# Mutating a nanobody against the phosphocarrier protein HPr

The target was the phosphocarrier protein HPr from Chlamydiia.

Target sequence: MKENSNQKKTCPSQARAYFVVQNDRGIHTRPATEIVRLASQFKCDLRLNYRKIEVNARSILGILMLEAGKGARILVKAKGDDAEEAILAMKKLASEQFHIKY

Starting nanobody (VHH), numbered sequentially rather than by an antibody scheme: QVQLQESGGGLVMTGGSLRLSCAVSGRINDRSIFAWFRQAPGKEREFVSGMDLSNGGTYSADSVKDRFTISRDKTKNTVYLQMNSLKPEDTAVYYCAAEQEYWSPSLGRYVIDLYWGQGTQVTVSS

Folding the sequences together gives this model.
């Protein structure tokens, strides 16, 4: 009965941070795919917010609807047991330009 | 399981209008997103307009914001793209896309499936 450690804690973890889009072409399909791949490694609820639009970080269509260009400040919000790890991973991925070489 | 079929493309004069249709077959839930994308030869596929059923929001790329409108007819299970004031730069293959989110017991989380249509050609001539 208590073998699934992903049950809610008494005080669920929440974390948030910003990253800046460094990619010259912004968050087009290839960076969006990398975001989704990263988000899929975590169990927390992971959201991206830009210009008052909030989308699921696992949604390619959602991410593209943000229309985030170079220099955009994206708020990443995470809720769940692995929230802090997800936030750190997302910031690292963004600092590496989503593994896109120009 | 979800299938998307675009129609309504064709040749149109600059300044003209065209309405694309995307017929949706299969199961659609309230967690779905519909979107239109386009791809010109030699370019990457780019976002045009989208609709998030979970909150009713619609969104459009800045380049088409005042000219293109996405809409949906629930009874026909069809998504539309109304394209006005067309320009030669709008020439592309237009794709309908859909995502839906559902719970995966085997993965212990929500997952999102992405579906694409086959595309419909829009050519805007001077």
């Amino acid at each position: 009965m208590k073998e699934n450690s992903n049950q809610k804690k008494t005080c669920p973890s929440q974390a948030r941070a910003y990253f800046v889009v460094q990619n010259d072409r912004g968050i087009h399909t290839r960076p969006a795919t990398e975001i989704v791949r990263l988000a899929s490694q975590f169990k927390c609820d992971l959201r991206l917010n830009y210009r008052k639009i909030e989308v699921n970080a696992r949604s390619i269509l959602g991410i593209l609807m943000l229309e985030a260009g170079k220099g955009a400040r994206i708020l990443v919000k995470a809720k769940g047991d692995d929230a802090e790890e997800a936030i750190l991973a997302m910031k690292k991925l963004a600092s590496e330009q989503f593994h896109i070489k120009y | 399981q979800v299938q998307l079929q675009e129609s309504g493309g064709g040749l149109v004069m600059t300044g003209g209008s065209l309405r694309l249709s995307c017929a949706v077959s299969g199961r659609i839930n309230d967690r779905s997103i519909f979107a239109w994308f386009r791809q010109a030869p030699g370019k990457e596929r780019e976002f045009v307009s989208g609709m998030d059923l979970s909150n009713g929001g619609t969104y459009s790329a800045d380049s088409v914001k005042d000219r293109f409108t996405i809409s949906r007819d629930k009874t026909k299970n069809t998504v539309y793209l109304q394209m006005n004031s067309l320009k030669p730069e709008d020439t592309a293959v237009y794709y309908c896309a859909a995502e839906q989110e559902y719970w995966s017991p085997s993965l212990g989380r929500y997952v999102i499936d992405l579906y694409w249509g086959q595309g419909t050609q829009v050519t805007v001539s001077s």

Nothing was measured experimentally; all structures and effects on binding were computational predictions.

## Trial 1

The starting nanobody served as the first reference. Glu101Pro replaced a CDR3 glutamate that only grazed target Asn56. The mutation was computed to be essentially neutral and was not kept. Proline made no lasting contact with the target, and there had probably been little to lose at this position.

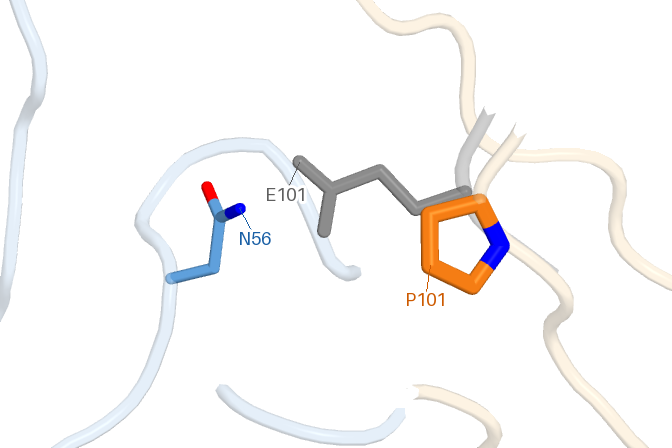
Glu101Pro beside target Asn56, with the old side chain in gray, the new one in orange and the target in blue. Only one of the repeated predictions is pictured each time, with dashes for its possible hydrogen bonds; the description keeps to bonds found in a majority of the models.

## Trial 2

Ala35Met in CDR1 was paired with Ile112His in CDR3. Ala35 had brushed target Leu61, while Ile112 had rested against target Arg58 and Ser59. The pair was computed to be strongly unfavorable. The variant could not be placed reliably on the target, so there were no contacts to show whether the longer methionine, the more polar histidine or both were responsible.

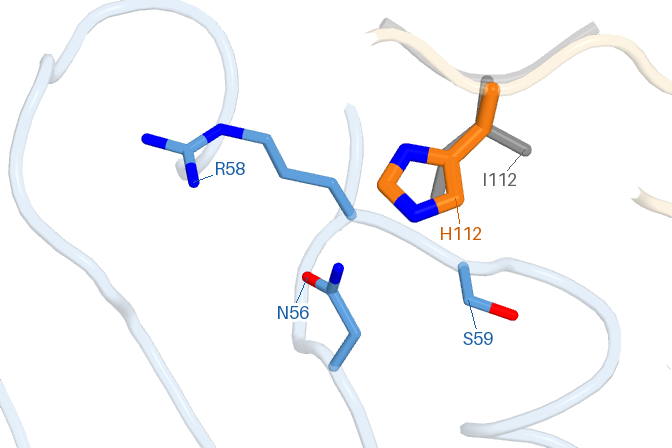
Ile112His with target Asn56, Arg58 and Ser59.

## Trial 3

Ile33Leu, Tyr59Leu and Glu99Trp altered each CDR. Ile33 had touched target Leu61 and Met65, and Tyr59 had covered target Ile53 and Met65. Glu99 had lain against target Ser59 and Leu61, hydrogen-bonding to that serine and to the backbone of Ile60 and Leu61.

Together they were computed to be highly unfavorable, and no dependable binding mode emerged. Tryptophan may have been too bulky for the space around position 99, though its effect was not isolated.

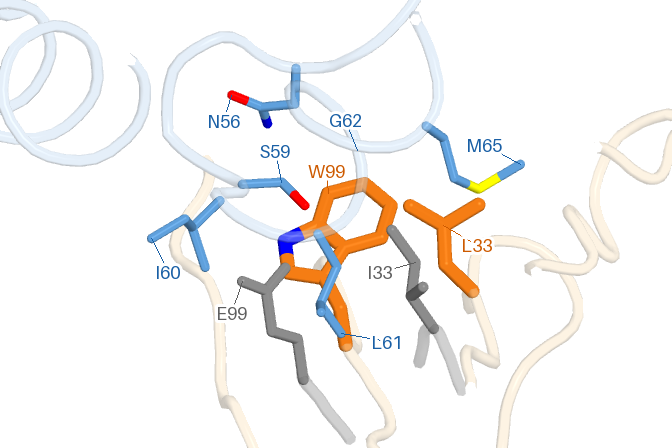
Glu99Trp and Ile33Leu near target Ser59, Ile60, Leu61 and Met65.

## Trial 4

Gly50Tyr, Glu99Phe and Arg109Thr came next. Gly50 and Arg109 had made only glancing contact with target Met65 and Ser40, respectively, whereas Glu99 had been hydrogen-bonded to the target's Ser59–Leu61 segment. This set was computed to be unfavorable by a wide margin. The modelled complex was too uncertain to interpret, but the added aromatic rings could have crowded the interface.

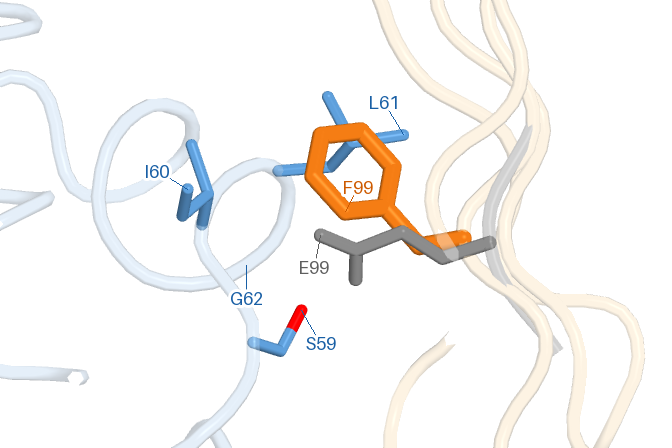
Glu99Phe, overlaid on the earlier design's pose, with target Ser59, Ile60, Leu61 and Gly62.

## Trial 5

This trial combined Ile33Val, Ala97Trp and Glu101His. On the target, Ile33 had contacted Leu61 and Met65, Ala97 had contacted Leu61, and Glu101 had just reached Asn56. The combination was computed to be unfavorable.

Trp97 still met target Leu61, and His101 hydrogen-bonded to the backbone of target Arg58, but Val33 made only faint contact. The nanobody shifted, and its framework Phe37 lost target Leu61 and Leu64. The new interactions may not have repaid the packing they displaced.

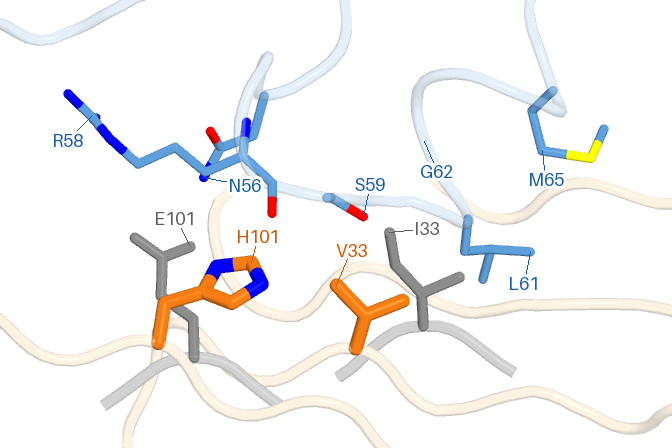
Ile33Val and Glu101His with target Asn56, Arg58, Ser59, Leu61 and Met65.

## Trial 6

Gly50Ser added a small polar side chain in CDR2, where glycine had skimmed target Met65. It was computed to be unfavorable. Ser50 pressed against that methionine, and binder Glu44 and Leu114 gained contacts, but binder Ile33 came away from target Leu61 and Met65. Even a small side chain here seemed to disturb the neighboring packing.

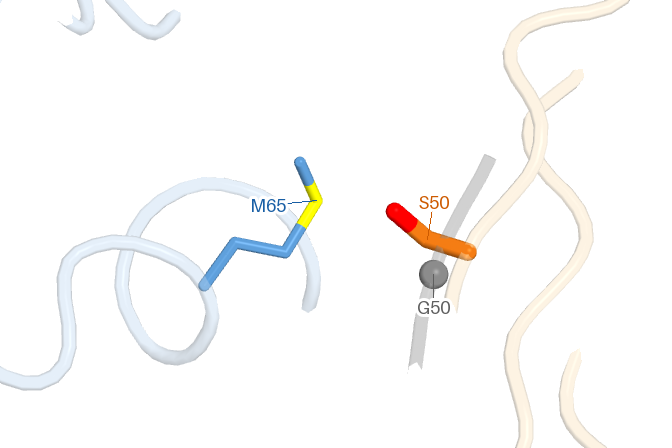
Gly50Ser beside target Met65.

## Trial 7

Asp52Leu replaced a CDR2 aspartate that had no persistent contact with the target. Computed to be favorable, the mutation became part of the reference.

Leu52 settled against target Met65, which binder Ile33 no longer touched. Elsewhere, binder Ile112 reached target Asn56, and binder Glu101 formed a salt bridge with target Arg47, although binder Arg31 also came near that positive charge. A hydrophobic leucine probably suited the methionine better than a carboxylate, which is costly to remove from water.

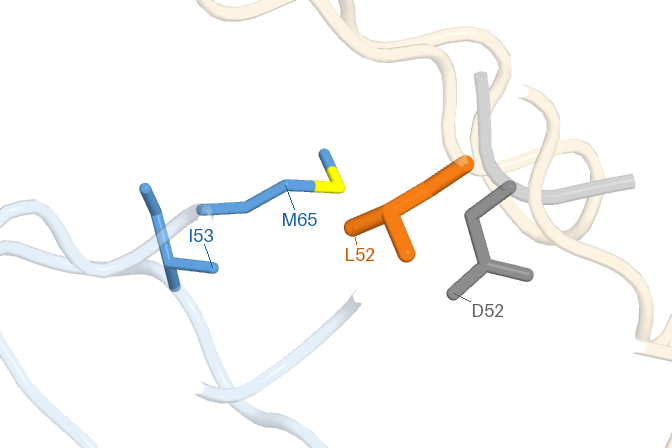
Asp52Leu with target Ile53 and Met65.

## Trial 8

Glu99Trp was combined with Arg109Glu. Glu99 had retained its hydrogen bonds to the target's Ser59–Leu61 segment, and Arg109 had sat near the like-charged target Arg58. The result was computed to be strongly unfavorable, with no credible arrangement of the complex. Reversing the charge might have eased repulsion, but any such benefit was apparently overwhelmed. As in trials 3 and 4, an aromatic residue at position 99 was a likely suspect.

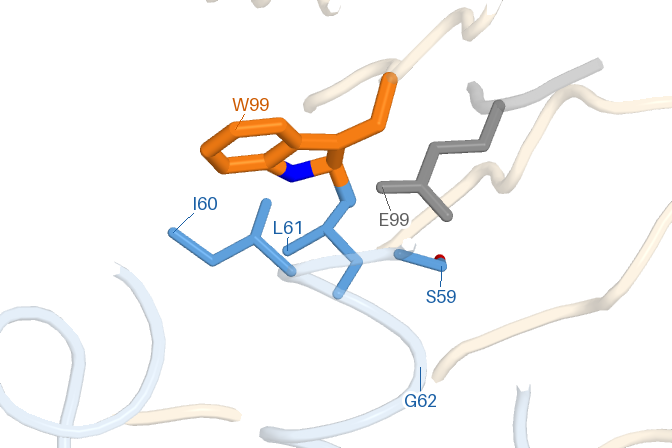
Glu99Trp with target Ser59, Ile60, Leu61 and Gly62.

## Trial 9

Gly57Lys, Tyr59Asn and Val111Glu were introduced together. Neither Gly57 nor Val111 had engaged the target consistently, while Tyr59 had lain across target Ile53 and Met65. The trio was computed to be favorable and joined Leu52 in the reference.

Asn59 hydrogen-bonded to target Glu67 and the backbone of target Met65, Glu111 formed a salt bridge with target Arg58, and Lys57 lightly touched Met65. Binder Phe47 and Arg109 also gained packing. Well-matched polar partners around the hydrophobic patch plausibly explained the gain, but no single mutation could be credited.

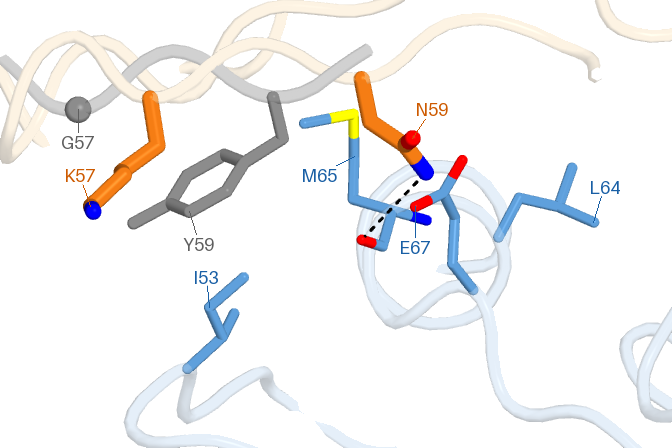
Tyr59Asn and Gly57Lys with target Ile53, Leu64, Met65 and Glu67.

## Trial 10

Ile33Val, now alone, shortened a CDR1 side chain that had leaned on target Leu61. The mutation was computed to be unfavorable. Valine touched the same leucine, so the contacts did not explain the difference.

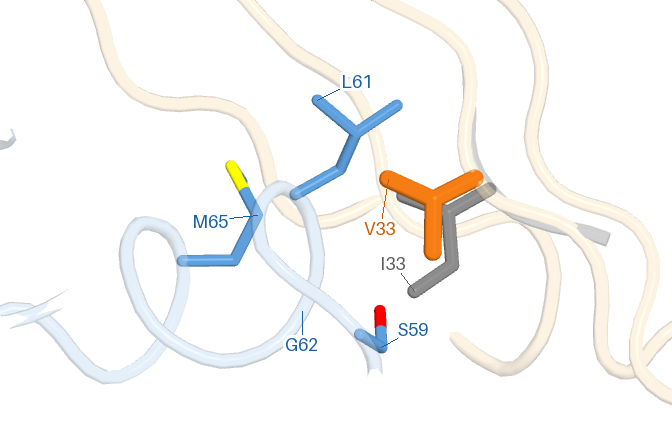
Ile33Val near target Ser59, Leu61, Gly62 and Met65.

## Trial 11

Gly50Tyr and Thr58Glu changed CDR2 residues that had both been in marginal contact with target Met65. They were computed to be unfavorable as a pair.

Tyr50 lay against Met65 and hydrogen-bonded to target Glu67, while Glu58 found no stable partner. Binder Ile33 regained Met65, but binder Asn59 lost its packing there. As with serine, filling position 50 may have come at a neighbor's expense, although the added charge at position 58 could also have mattered.

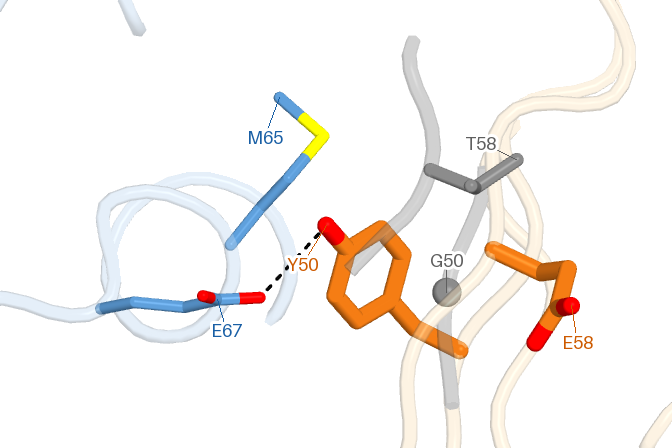
Gly50Tyr and Thr58Glu with target Met65 and Glu67.

## Trial 12

Glu99Ala and Ile112Val trimmed side chains in CDR3. Glu99 had hydrogen-bonded to target Ser59 and the adjoining backbone, and Ile112 had contacted target Asn56, Arg58 and Ser59. The net effect was computed to be about neutral, leaving the reference unchanged.

Ala99 touched target Leu61 without the hydrogen bonds, Val112 kept the isoleucine's partners, and binder Phe47, Asn59 and Glu101 gained packing. The glutamate's bonds therefore appeared dispensable, perhaps because they only just repaid the cost of burying its charge.

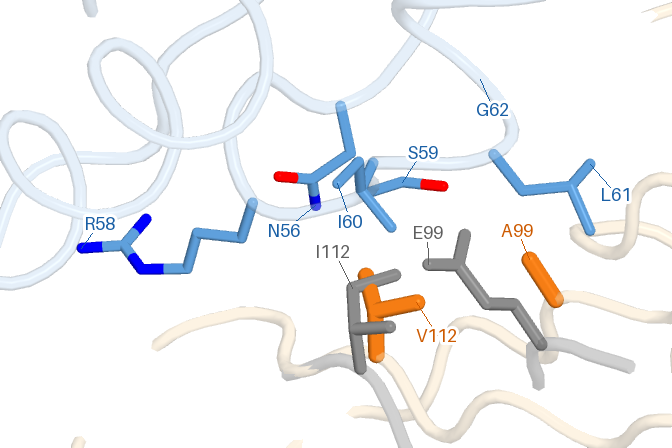
Glu99Ala and Ile112Val with target Asn56, Arg58, Ser59, Ile60 and Leu61.

## Trial 13

Ile33Tyr was paired with Arg109Val. Ile33 had rested on target Leu61, and Arg109 had lain along target Lys43 and Arg58 despite their shared positive charge. This variant was computed to be unfavorable.

Tyr33 contacted target Leu61 and Gly62, Val109 kept only Lys43, and binder Glu101 exchanged its hydrogen bond to target Asn56 for simple packing. Lost contacts or a poorly fitting ring may have outweighed any relief of repulsion.

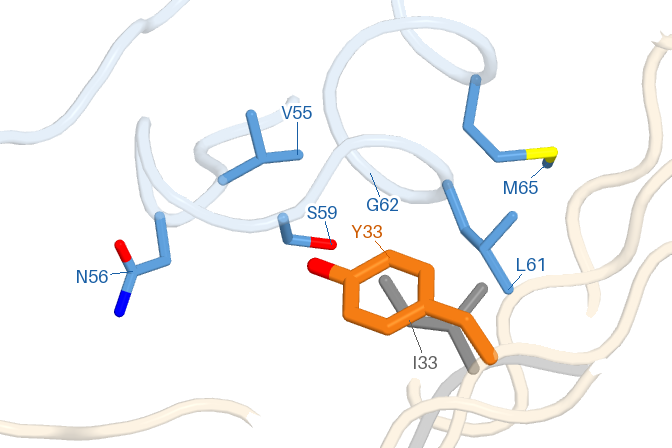
Ile33Tyr among target Asn56, Ser59, Leu61, Gly62 and Met65.

## Trial 14

The mutations were Asn59Glu and Arg109Tyr. Asn59 had hydrogen-bonded to target Glu67 and the Met65 backbone, while Arg109 had contacted target Lys43 and Arg58. Their joint effect was computed to be unfavorable.

Glu59 gained a salt bridge with target Arg51 but lost the asparagine's hydrogen bonds. Tyr109 preserved the arginine's packing, and binder Glu101 lost its bond to target Asn56. One possible cause was that a carboxylate, unlike an amide, cannot donate hydrogen bonds.

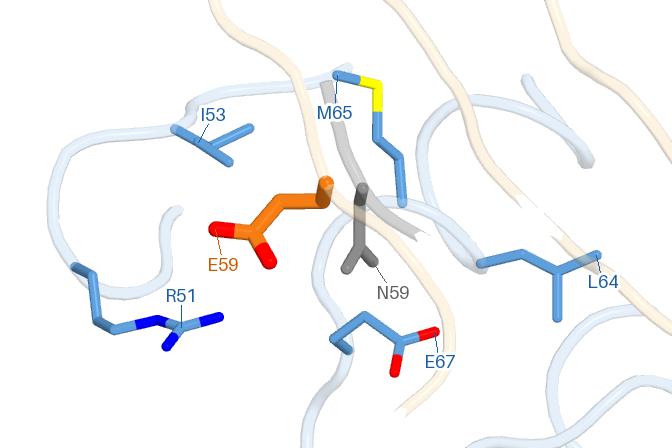
Asn59Glu with target Arg51, Ile53, Met65 and Glu67.

## Trial 15

Glu99Leu alone put a branched hydrophobic side chain in place of the glutamate bonded to the target's Ser59–Leu61 segment. It was computed to be severely unfavorable.

Leu99 touched target Ser59 and Leu61 without hydrogen bonds, and binder Ile112 lost target Asn56 and Ser59. Alanine had given up the same bonds in trial 12 with no net penalty. The likelier problem was thus nonpolar bulk, covering polar groups it could not satisfy and displacing nearby CDR3 contacts.

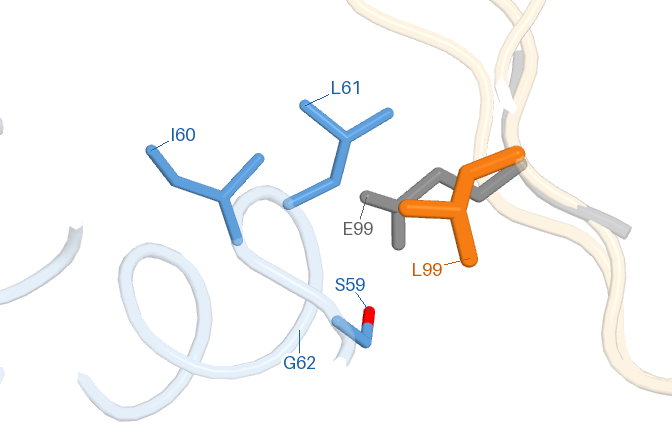
Glu99Leu with target Ser59, Ile60, Leu61 and Gly62.

## Trial 16

Ile33Val returned alongside Tyr110Leu. Ile33 had contacted target Leu61, and Tyr110 had brushed target Asp45, Arg47, Asn56 and Arg58. Computed to be roughly neutral, the pair was not adopted.

Val33 kept Leu61, and Leu110 remained loosely engaged. Binder Lys57 and Arg109 gained hydrogen bonds to the target backbone at Lys52 and Ser40, respectively, though Arg109 stopped packing against Arg58. Since Ile33Val alone had been unfavorable against this reference, Tyr110Leu apparently compensated, possibly through these adjustments.

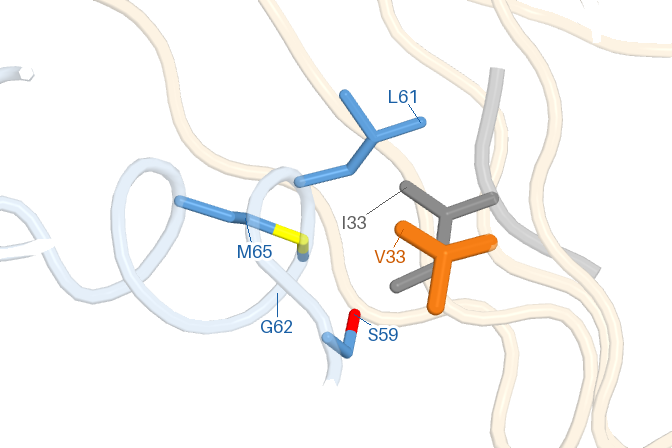
Ile33Val with target Ser59, Leu61, Gly62 and Met65.

## Trial 17

Ala35Met was tried by itself, lengthening a side chain that by now sat against target Leu61. The change was computed to be strongly unfavorable. Met35 reached both Leu61 and Met65 on the target, while binder Asn59 lost its packing against target Glu67. These modest changes hardly explained so large a penalty, but crowding of a tight space would fit both this result and trial 2.

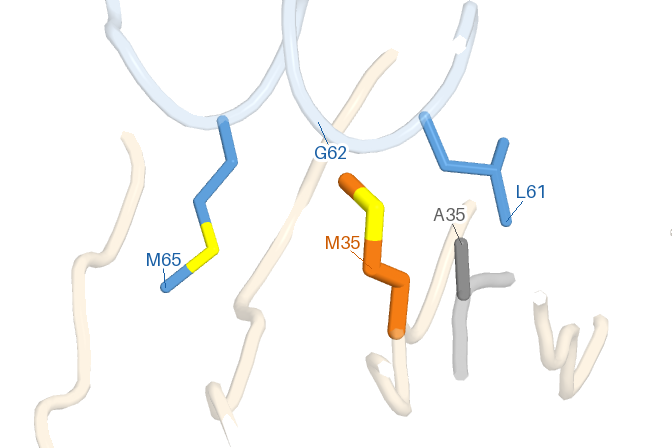
Ala35Met with target Leu61, Gly62 and Met65.

## Trial 18

Glu99Gly was paired with Ile112Val. Glu99 had supplied hydrogen bonds to the target's Ser59–Leu61 segment, and Ile112 had contacted target Asn56, Arg58 and Ser59. The pair was computed to be favorable, and both mutations entered the reference.

Gly99 only grazed target Leu61, and Val112 retained the isoleucine's partners. Binder Lys57 and Arg109 hydrogen-bonded to the target backbone at Lys52 and Phe42, respectively, and binder Phe47 reached target Glu67. Meanwhile, binder Ile33 and Ala35 lost their packing against Leu61, and binder Glu101 lost its bond to Asn56.

This variant differed from that of trial 12 only in having glycine rather than alanine at position 99, so glycine made the difference in the presence of Val112. Extra room or backbone freedom may have let the loops settle better.

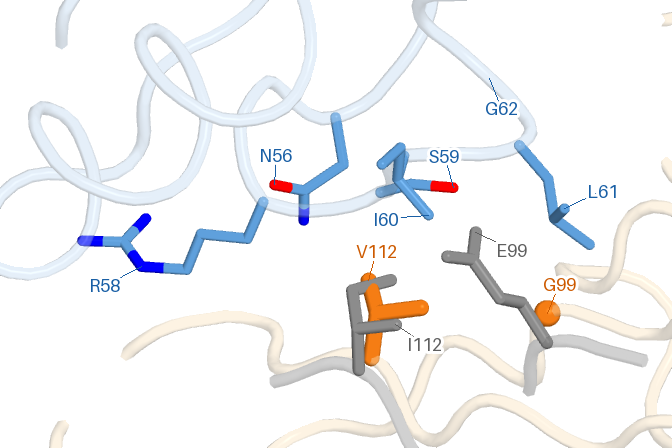
Ile112Val and Glu99Gly with target Asn56, Arg58, Ser59, Ile60 and Leu61.

## The resulting design

The best design was that of trial 18, carrying Asp52Leu, Gly57Lys, Tyr59Asn, Glu99Gly, Val111Glu and Ile112Val. Relative to the start, these mutations together were computed to be strongly favorable, and the interface was predicted with confidence.

Final sequence: QVQLQESGGGLVMTGGSLRLSCAVSGRINDRSIFAWFRQAPGKEREFVSGMLLSNGKTNSADSVKDRFTISRDKTKNTVYLQMNSLKPEDTAVYYCAAGQEYWSPSLGRYEVDLYWGQGTQVTVSS

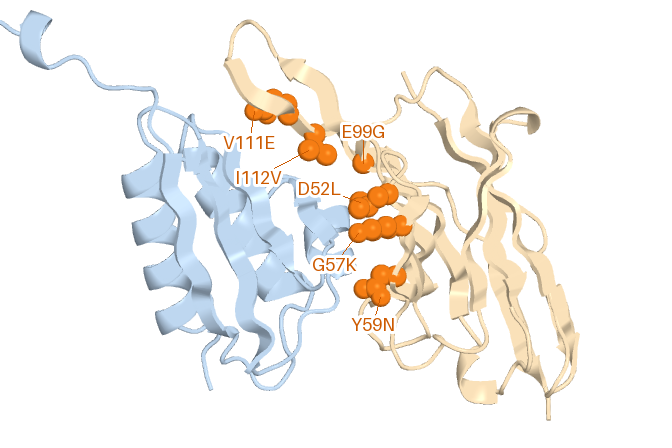
The whole final complex, with the target in pale blue, the binder in pale orange and side chains that differ from the start as orange spheres.

## What the predictions favored against HPr

The predictions favored hydrophobic cover for target Leu61, Leu64, Met65 and Ile53. Binder Phe37, Ala97, Leu114 and Trp116 surrounded Leu61, with Phe37 also reaching Leu64, while binder Phe47 and Leu52 covered Met65. Leucine at position 52, which also met Ile53, was the only mutation computed to be favorable on its own.

Around that patch, the favored designs offered complementary polar groups. Binder Glu101 and Glu111 paired with target Arg47 and Arg58, respectively, and binder Lys57, Asn59, Arg109 and Tyr110 supplied hydrogen bonds, largely to the target backbone. Valine or isoleucine at binder position 112 fitted against target Asn56, Arg58 and Ser59. Most of these residues were never tested singly, so their individual worth remained uncertain.

The predictions also favored leaving room in the binder, with alanine at 35, glycine at 50 and, alongside Val112, glycine at 99. Isoleucine remained the safest choice at 33. The choices to avoid were leucine or aromatic residues at 99, methionine at 35, a side chain at 50 and, on evidence from combined mutations only, tryptophan at 97 or glutamate at 59. Near target Leu61 and Met65, a larger side chain often made new contacts while its neighbors lost theirs, and predicted binding suffered.